Designing an antibody Fv against a bacterial RiboL-PSP-HEPN domain-containing protein

The target, a bacterial RiboL-PSP-HEPN domain-containing protein or one domain of it: MANQVKFRFYEEILSESQASVFNGNLRRAVLELAIACELATKQSFFGEASRAGLAFEYLEDKGRVNVKVLDLITGVAVQVIGQSFKDFDKNAYIDIDHLFRCRNKVAHRGEPKFKDDTGKEYEISEEILQRWWDSAEKLFRWLDSF

The starting Fv, with heavy chain (HC) and light chain (LC) each numbered sequentially: VH: QVQLQESGPGLVAPSQSLSITCTVSGFSLTSYSFNWVRQPPGKGLEWLGMIAAGGSTEYNSALKSRLSISKDNSKSQVFLKMNSLHTDDTARYYCARQESISRVYWGQGTTLTVSS VL: DIVLTQSPASLSASVGETVTITCRASGNIYGQVAWYQQKQGKSPQLLVYSASKLADGVPSRFSGSGSGTQYSLKINSLQPEDFGSYYCQHVSILYWTFGGGTKLEIK

Predicted starting complex, target first:
Amino acid sequence: MANQVKFRFYEEILSESQASVFNGNLRRAVLELAIACELATKQSFFGEASRAGLAFEYLEDKGRVNVKVLDLITGVAVQVIGQSFKDFDKNAYIDIDHLFRCRNKVAHRGEPKFKDDTGKEYEISEEILQRWWDSAEKLFRWLDSF
Amino acid sequence: QVQLQESGPGLVAPSQSLSITCTVSGFSLTSYSFNWVRQPPGKGLEWLGMIAAGGSTEYNSALKSRLSISKDNSKSQVFLKMNSLHTDDTARYYCARQESISRVYWGQGTTLTVSS
Amino acid sequence: DIVLTQSPASLSASVGETVTITCRASGNIYGQVAWYQQKQGKSPQLLVYSASKLADGVPSRFSGSGSGTQYSLKINSLQPEDFGSYYCQHVSILYWTFGGGTKLEIK
């Protein structure tokens, strides 16, 4: 019961992201895919009281007041479950990081672009979105494994 | 009004190449992605590949070496090319446009027979 | 690549019966499932999208359900026009995949 309700919320957003790509609206697709990743991640770490308490203690200890997906799947995950998503799948982690960089550019400047760690700039494409989608599914599988 | 119409050669000999055209009316090719699907007589639907609004292509991995999908925006046409035909490629071939998650337009399909 | 295994491959039923067709995915597909109906000699028609949502004009006797790797199409109180073939489909951004199909025949 609880798993179906949890998956239906972000699964609905996943469907909206696909629809945005089908209509050529890649900026909206990025925003929606990032929302799906946020919903799934926050529900996993804050939807169970024992994990929520540990996650909040770690974040307060580090002086962080904003809860970011990348923090949850790295430092918080190590503290709470003993492993990070980055160690689980480094390439999928990089894709999620790039997704959120692109989300920030879209949200703040309307620009469907992102830079990698070398400073090289990329423009979003359907191929990049398919890659980020595949990495989001790996994130969801990892979130479901504990 | 969205309309998709496939047209092709009907009958082709083995080892030859196939070219099927999907002629599209009622919208711009640059705004949407298109899929090709075939159905052998009495068999199920088999996805062949797609071309995205931005021009990216993807293909069924089992058939990828023989397939090419392209489009001509000025003619409102999407093309499927398949090389090295076998009799097993006999099928009805469809083009389809996914407009949204809830709406897909299909052509009527065109029949290809591969026979000596 | 996701593989969809559809069952049964064929099914005989009477008007008024309720039937269920199942679709199993080789990995989690997060509700990104559609169901198509195809009548003899016609193009496929979308029945269900996003696992459980009915396409416009589809009668309420059709319903979709499922999550994870397991999905179902249920047809309540079969009508004569419901006989034909049914396909599940996984939809991603750059690809489709279809199940093997289910032929629904009048008993």
């Amino acid at each position: 019961m609880a798993n179906q309700v949890k998956f239906r919320f972000y699964e609905e957003i996943l469907s909206e992201s696909q629809a945005s790509v089908f209509n050529g609206n890649l900026r909206r697709a990025v925003l929606e895919l990032a929302i799906a990743c946020e919903l799934a991640t926050k529900q996993s770490f804050f939807g169970e009281a024992s994990r929520a308490g540990l996650a909040f203690e770690y974040l307060e200890d580090k002086g962080r007041v904003n809860v970011k997906v990348l923090d949850l799947i790295t430092g918080v995950a190590v503290q709470v479950i003993g492993q990070s998503f980055k160690d689980f799948d480094k390439n999928a982690y990089i894709d999620i990081d790039h997704l959120f960089r692109c989300r920030n550019k879209v949200a703040h400047r309307g620009e469907p672009k992102f830079k990698d760690d070398t400073g090289k700039e990329y423009e979003i494409s359907e191929e990049i979105l398919q890659r980020w989608w595949d990495s989001a599914e790996k994130l969801f599988r990892w979130l479901d494994s504990f | 009004q969205v309309q998709l119409q496939e047209s092709g050669p009907g009958l082709v000999a083995p080892s030859q190449s196939l070219s099927i055209t999907c002629t599209v009316s009622g919208f711009s090719l640059t705004s949407y992605s298109f899929n090709w699907v075939r159905q052998p007589p009495g068999k199920g639907l088999e996805w062949l590949g797609m071309i995205a609004a931005g021009g990216s292509t993807e293909y069924n991995s089992a058939l990828k070496s023989r397939l090419s999908i392209s489009k001509d925006n000025s003619k409102s046409q999407v093309f499927l090319k398949m090389n090295s035909l076998h009799t097993d490629d006999t099928a009805r071939y469809y083009c389809a446009r996914q407009e949204s998650i809830s709406r897909v337009y299909w052509g009527q399909g065109t029949t290809l027979t591969v026979s000596s | 690549d996701i593989v969809l295994t559809q069952s049964p491959a064929s099914l005989s039923a009477s008007v008024g019966e309720t039937v269920t067709i199942t679709c199993r995915a080789s990995g989690n597909i997060y509700g990104q499932v559609a169901w198509y109906q195809q009548k003899q000699g016609k193009s496929p028609q979308l029945l269900v999208y996003s696992a459980s949502k009915l396409a416009d004009g589809v009668p309420s006797r059709f319903s979709g359900s499922g999550s994870g790797t397991q999905y179902s199409l249920k047809i309540n109180s079969l009508q004569p026009e419901d006989f034909g073939s049914y396909y599940c489909q996984h939809v991603s951004i750059l690809y489709w995949t279809f199940g093997g199909g289910t032929k629904l025949e009048i008993k």

Every structure and effect on binding described here is computed, not measured.

Problem 1: Can HC S31Y with HC I101D be regarded as beneficial for engaging the target?

Solution: No, the pair is predicted to be highly detrimental, so the starting design remains the parent for the next trial. HC Ser31 and Ile101 both graze the target around Phe22, but the mutant cannot be placed reliably. Putting a charge beside target Ala19 and Phe22 may be costly, although neither mutation is tested alone.

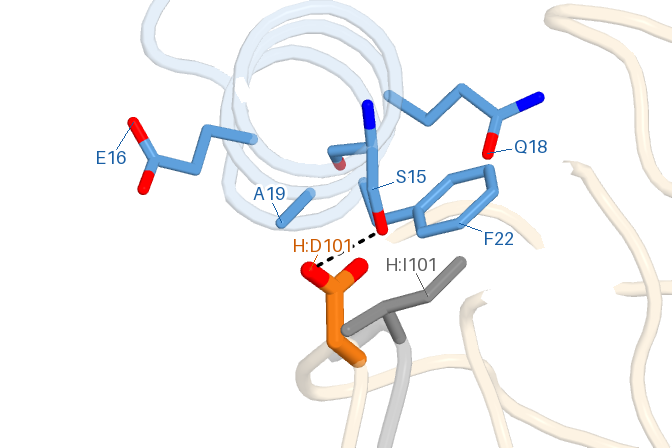
HC I101D, with the old side chain gray, the new one orange, and target residues including Ser15, Ala19 and Phe22 blue. These views use one predicted model apiece and draw its polar contacts as dashes; only those that persist from model to model count as bonds in the text.

Problem 2: Are HC S56R, HC S100R and LC Y30W likely to harm binding?

Solution: Yes, severe harm is predicted. In the parent, HC Ser56 meets target Glu127, HC Ser100 brushes target Phe22, and LC Tyr30 nestles among target Tyr10, Glu11, Glu137 and Phe140. All the replacements are bulkier, so crowding is plausible, but no dependable model of the complex emerges.

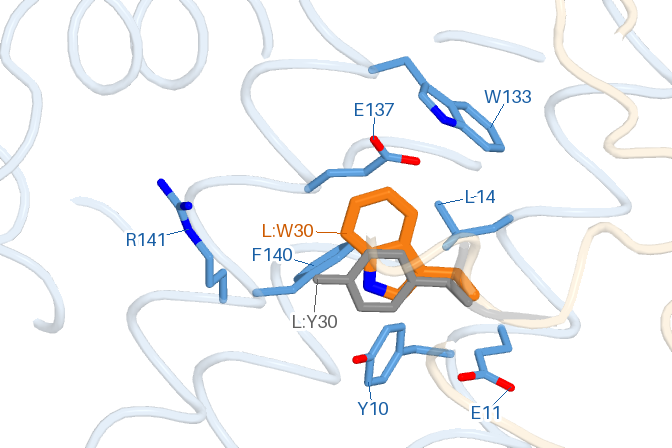
LC Y30W laid onto the parent's pose, near target Tyr10, Glu137 and Phe140.

Problem 3: If HC S100A, HC I101L and LC G31A were made, would binding suffer?

Solution: Yes, predicted binding would suffer greatly. The original residues make only glancing contact, both HC positions with target Phe22 and LC Gly31 with target Glu11. The mutant's placement is uncertain, and those light contacts do not explain so large a loss.

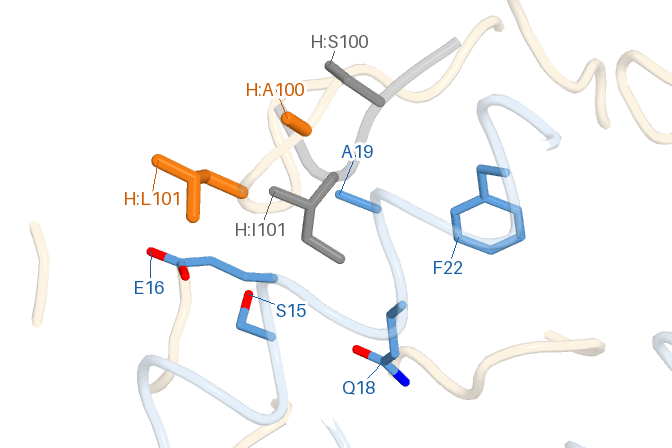
HC I101L and S100A beside target Gln18, Ala19 and Phe22.

Problem 4: Can HC A52T with LC Y30F be considered beneficial?

Solution: Yes, it is predicted to be beneficial, and this design becomes the parent. Lacking tyrosine's hydroxyl, LC Phe30 gives up a hydrogen bond to the backbone of target Glu137, but keeps the ring's packing and extends it to target Arg141. HC Thr52 touches target Glu126 less than alanine did, and HC Gly54 loses its backbone bond there. Meanwhile, HC Ile101 settles against target Ser15, and the LC Ser92 backbone bonds to target Gln18. The hydroxyl seems dispensable, though either mutation could supply the gain.

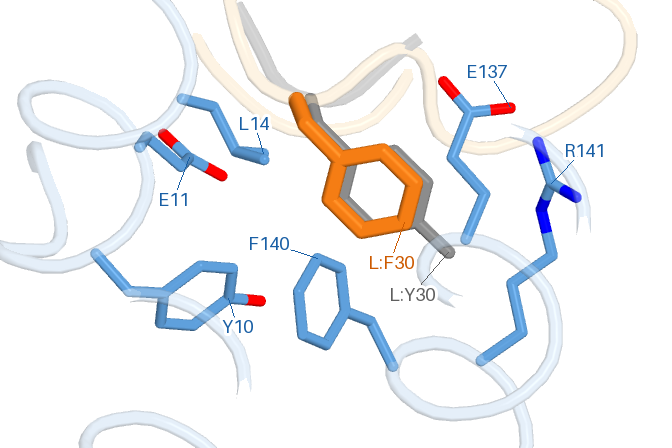
LC Y30F among target Tyr10, Glu137, Phe140 and Arg141.

Problem 5: Are HC T52K, LC K53H and LC I93P likely to be harmful?

Solution: Yes, they are expected to be very harmful. In the parent, HC Thr52 skims target Glu126, LC Lys53 forms a salt bridge with target Glu12, and LC Ile93 rests on target Val21 and Trp133 while its backbone bonds to target Gln130. Mostly uncharged histidine could forfeit the bridge, and proline could distort the loop, but there is no trustworthy structure to check.

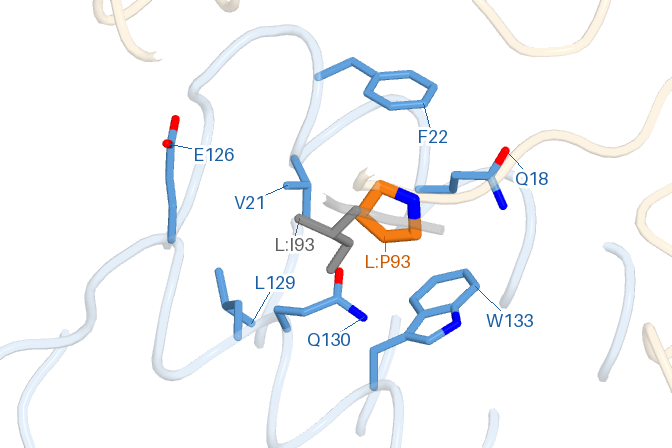
LC I93P facing target Val21, Gln130 and Trp133.

Problem 6: If HC T52S, HC E99F and LC Y95H were introduced, would binding suffer?

Solution: Yes, modelled binding would fall sharply. Beforehand, LC Tyr95 leans on target Gln130, while HC Thr52 and Glu99 just reach target Glu126 and Phe22, respectively. Afterwards the Fv has no well-defined position, leaving the cause unresolved.

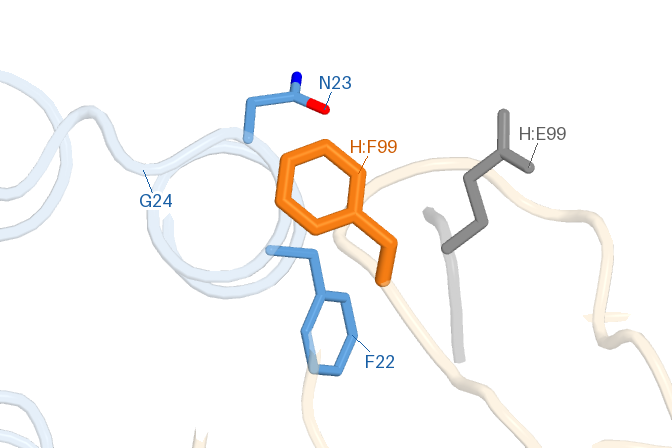
HC E99F overlaid on the parent's pose, by target Phe22, Asn23 and Gly24.

Problem 7: Can HC E99F, LC S50F and LC L94Y be regarded as helpful?

Solution: No, they are computed to be strongly detrimental. LC Leu94 fits against target Glu126, Glu127 and Gln130, while LC Ser50 grazes target Ser15 and HC Glu99 grazes target Phe22. There may be too little room for the new rings, though no reliable complex shows this.

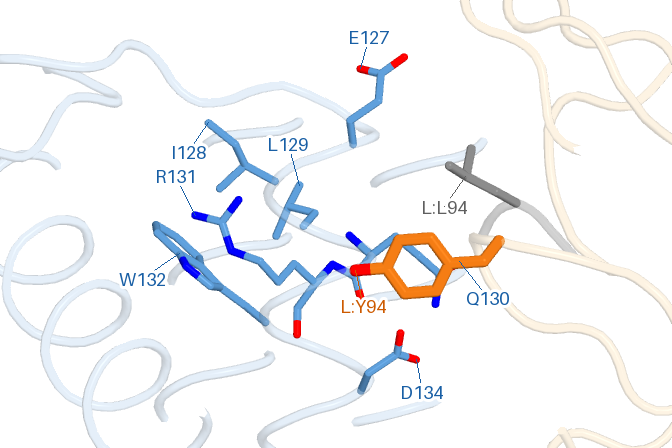
LC L94Y superimposed on the parent's pose, near target Glu127, Gln130 and Arg131.

Problem 8: Is HC A53V with LC W96S likely to hurt binding?

Solution: Yes, it is predicted to be harmful. Neither original residue contacts the target consistently, and of the replacements only HC Val53 brushes it, at Glu126. Despite some gains elsewhere, hydrogen bonds from LC Gln32 to target Ser15 and from LC Ile93 to target Gln130 disappear. The tryptophan may help support the neighboring loops.

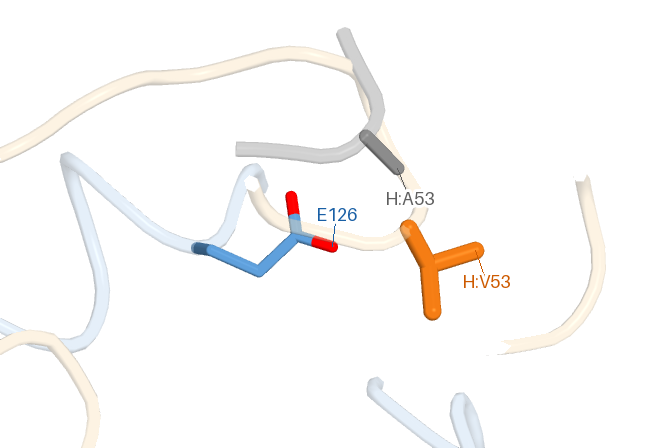
HC A53V next to target Glu126.

Problem 9: If HC E99D, HC S100G and LC F30I were made, would binding suffer?

Solution: Yes, computed binding would suffer badly. LC Ile30 picks up target Leu14 but loses the ring's contacts with target Tyr10 and Arg141. HC Asp99 falls short of target Phe22, while HC Gly100 keeps serine's faint contacts. A branched side chain may fill the ring's site poorly, although the HC mutations could also contribute.

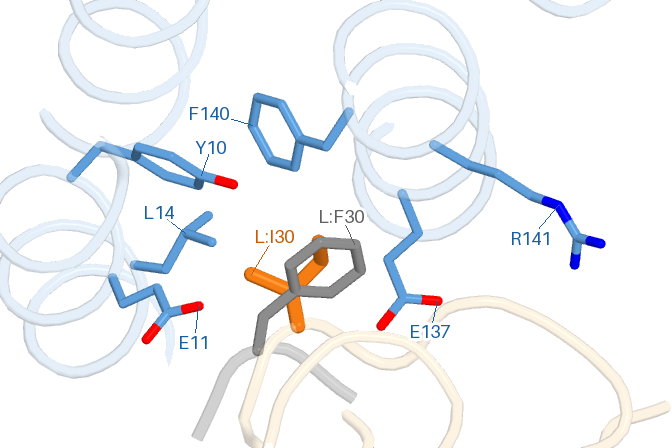
LC F30I among target Tyr10, Leu14, Phe140 and Arg141.

Problem 10: Can HC S100D, LC F30L and LC V91H be counted as beneficial?

Solution: No, a large loss is predicted. HC Asp100 and LC His91 preserve their predecessors' contacts, but LC Leu30 trades target Tyr10, Glu11 and Arg141 for Leu14. New contacts elsewhere come with lost hydrogen bonds to target Ser15 and Gln18. This again suggests, without isolating it, that a phenyl ring suits LC position 30.

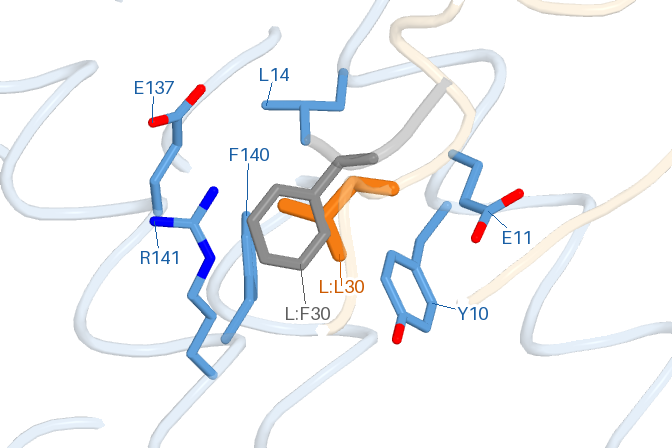
LC F30L with target Tyr10, Glu11, Leu14 and Phe140.

Problem 11: Are HC I101T, LC V91F and LC S92Y likely to be harmful?

Solution: No, they are predicted to be roughly neutral, and the parent stays. LC Phe91 adds packing against target Phe22, and LC Tyr92 hydrogen-bonds to target Ser17 and lies against target Trp133. However, HC Thr101 no longer packs against target Ser15, LC Ile93 loses packing with target Gln130 and Trp133, and the LC Lys53 salt bridge breaks. Gains and losses appear to cancel.

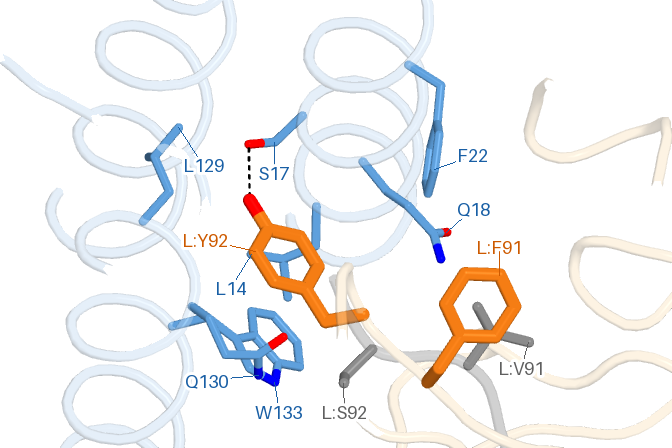
LC S92Y and V91F beside target Ser17, Phe22 and Trp133.

Problem 12: If HC Q98I and LC V91R were made, would binding suffer?

Solution: Yes, predicted binding would drop steeply. In the parent, HC Gln98 rests on target Phe22 and the LC Val91 backbone bonds to target Gln18. The mutant yields no credible arrangement, so its contacts cannot assign the loss to either mutation.

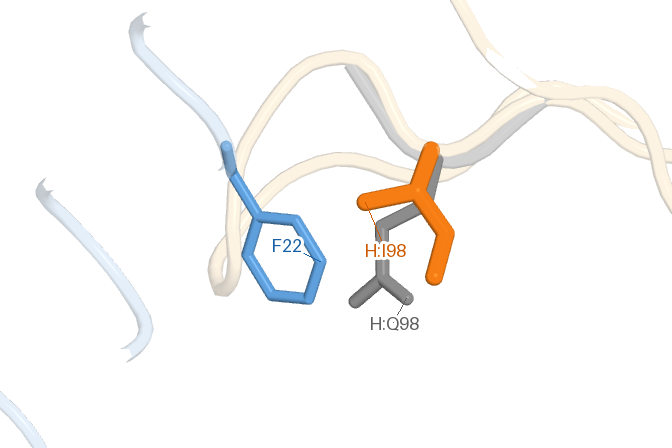
HC Q98I laid onto the parent's pose, beside target Phe22.

Problem 13: Can HC S56A, Q98I and I101V be regarded as beneficial?

Solution: No, they are modelled as detrimental. HC Ala56 lacks the hydroxyl that bonded to target Glu127. HC Ile98 still meets target Phe22, but the smaller HC Val101 keeps only target Ala19, losing target Ser15, Gln18 and Phe22. The missing hydrogen bond and thinner packing may both matter in this combination.

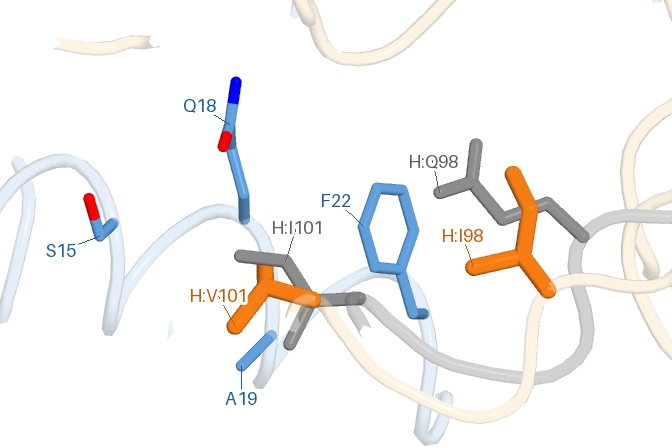
HC I101V and Q98I near target Ser15, Ala19 and Phe22.

Problem 14: Are HC I101V, LC G31S and LC V91R likely to harm binding?

Solution: No, they are predicted to be beneficial, and this design becomes the parent. LC Ser31 hydrogen-bonds to target Glu11, which glycine hardly reached. The Fv shifts: HC Val101 now lies against target Ser15 and Glu16, and LC Arg91 packs against target Gln18 in place of a backbone bond. HC Ser31 and Ser33 gain backbone-to-backbone bonds with target Gly24 and Phe22, and HC Tyr32 meets target Asn23, apparently outweighing lost packing at target Tyr10 and Glu127. HC I101V and LC V91R each appeared in a losing trial, so their effects may depend on the accompanying mutations.

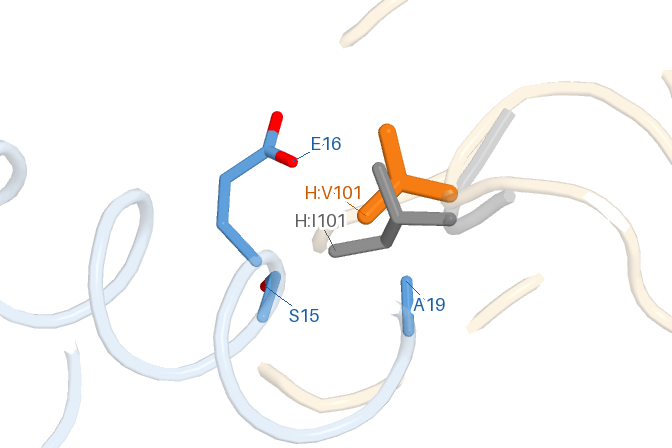
HC I101V with the old binder laid onto the new pose, near target Ser15, Glu16 and Ala19.

Problem 15: If HC G54L, S56A and S100T were made, would binding suffer?

Solution: No, it is expected to hold about steady, and the parent is kept. HC Leu54 packs against target Glu126 more fully than glycine, while HC Thr100 still only grazes target Ala19. The added packing perhaps offsets the hydrogen bonds lost from HC Ser56 to target Glu127 and from HC Arg97 to target Asn23.

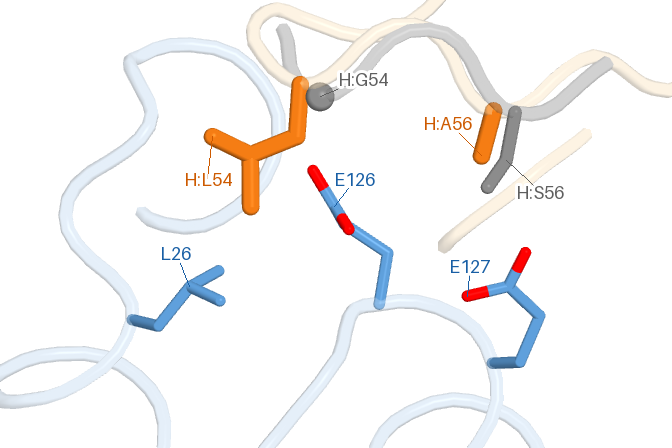
HC G54L and S56A by target Leu26, Glu126 and Glu127.

The best design comes from trial 14, carries HC A52T and I101V with LC Y30F, G31S and V91R, and is predicted to bind far better than the start: VH: QVQLQESGPGLVAPSQSLSITCTVSGFSLTSYSFNWVRQPPGKGLEWLGMITAGGSTEYNSALKSRLSISKDNSKSQVFLKMNSLHTDDTARYYCARQESVSRVYWGQGTTLTVSS VL: DIVLTQSPASLSASVGETVTITCRASGNIFSQVAWYQQKQGKSPQLLVYSASKLADGVPSRFSGSGSGTQYSLKINSLQPEDFGSYYCQHRSILYWTFGGGTKLEIK

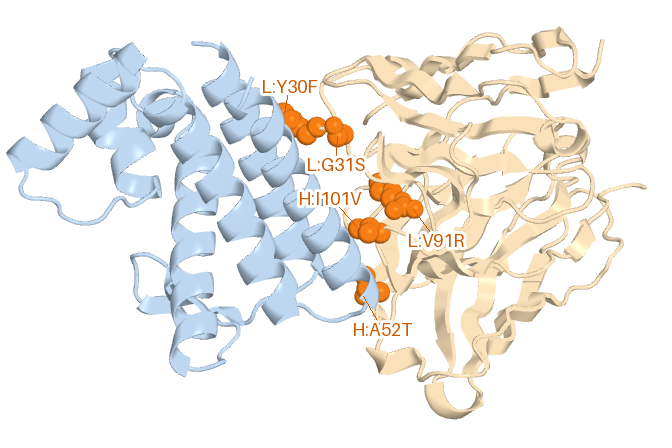
The final complex, with the target pale blue, the binder pale orange and side chains that differ from the start as orange spheres.

The predictions favor a binder with phenylalanine at LC 30 against target Glu137, Phe140 and Arg141, and the aliphatic LC Ile93 and Leu94 around target Gln130, with the isoleucine reaching target Val21 and Trp133. In the confidently modelled final interface, HC Ser33, Met50 and Gln98 join LC Trp96 around target Phe22, while HC Val101 and LC Arg91 pack along the same helix.

Polar partners complete the favored fit: LC Ser31 for target Glu11, the positive LC Lys53 for target Glu12, LC Gln32 and Ser50 for target Ser15, LC Ser92 for target Gln130, HC Ser56 for target Glu127, and HC backbone groups for target Phe22 through Gly24.

The predictions discourage combinations that put tryptophan or an aliphatic residue at LC 30, proline at LC 93, serine at LC 96, isoleucine at HC 98, phenylalanine at HC 99 or aspartate at HC 101. Because mutations always come in groups here, each single-position preference remains an inference.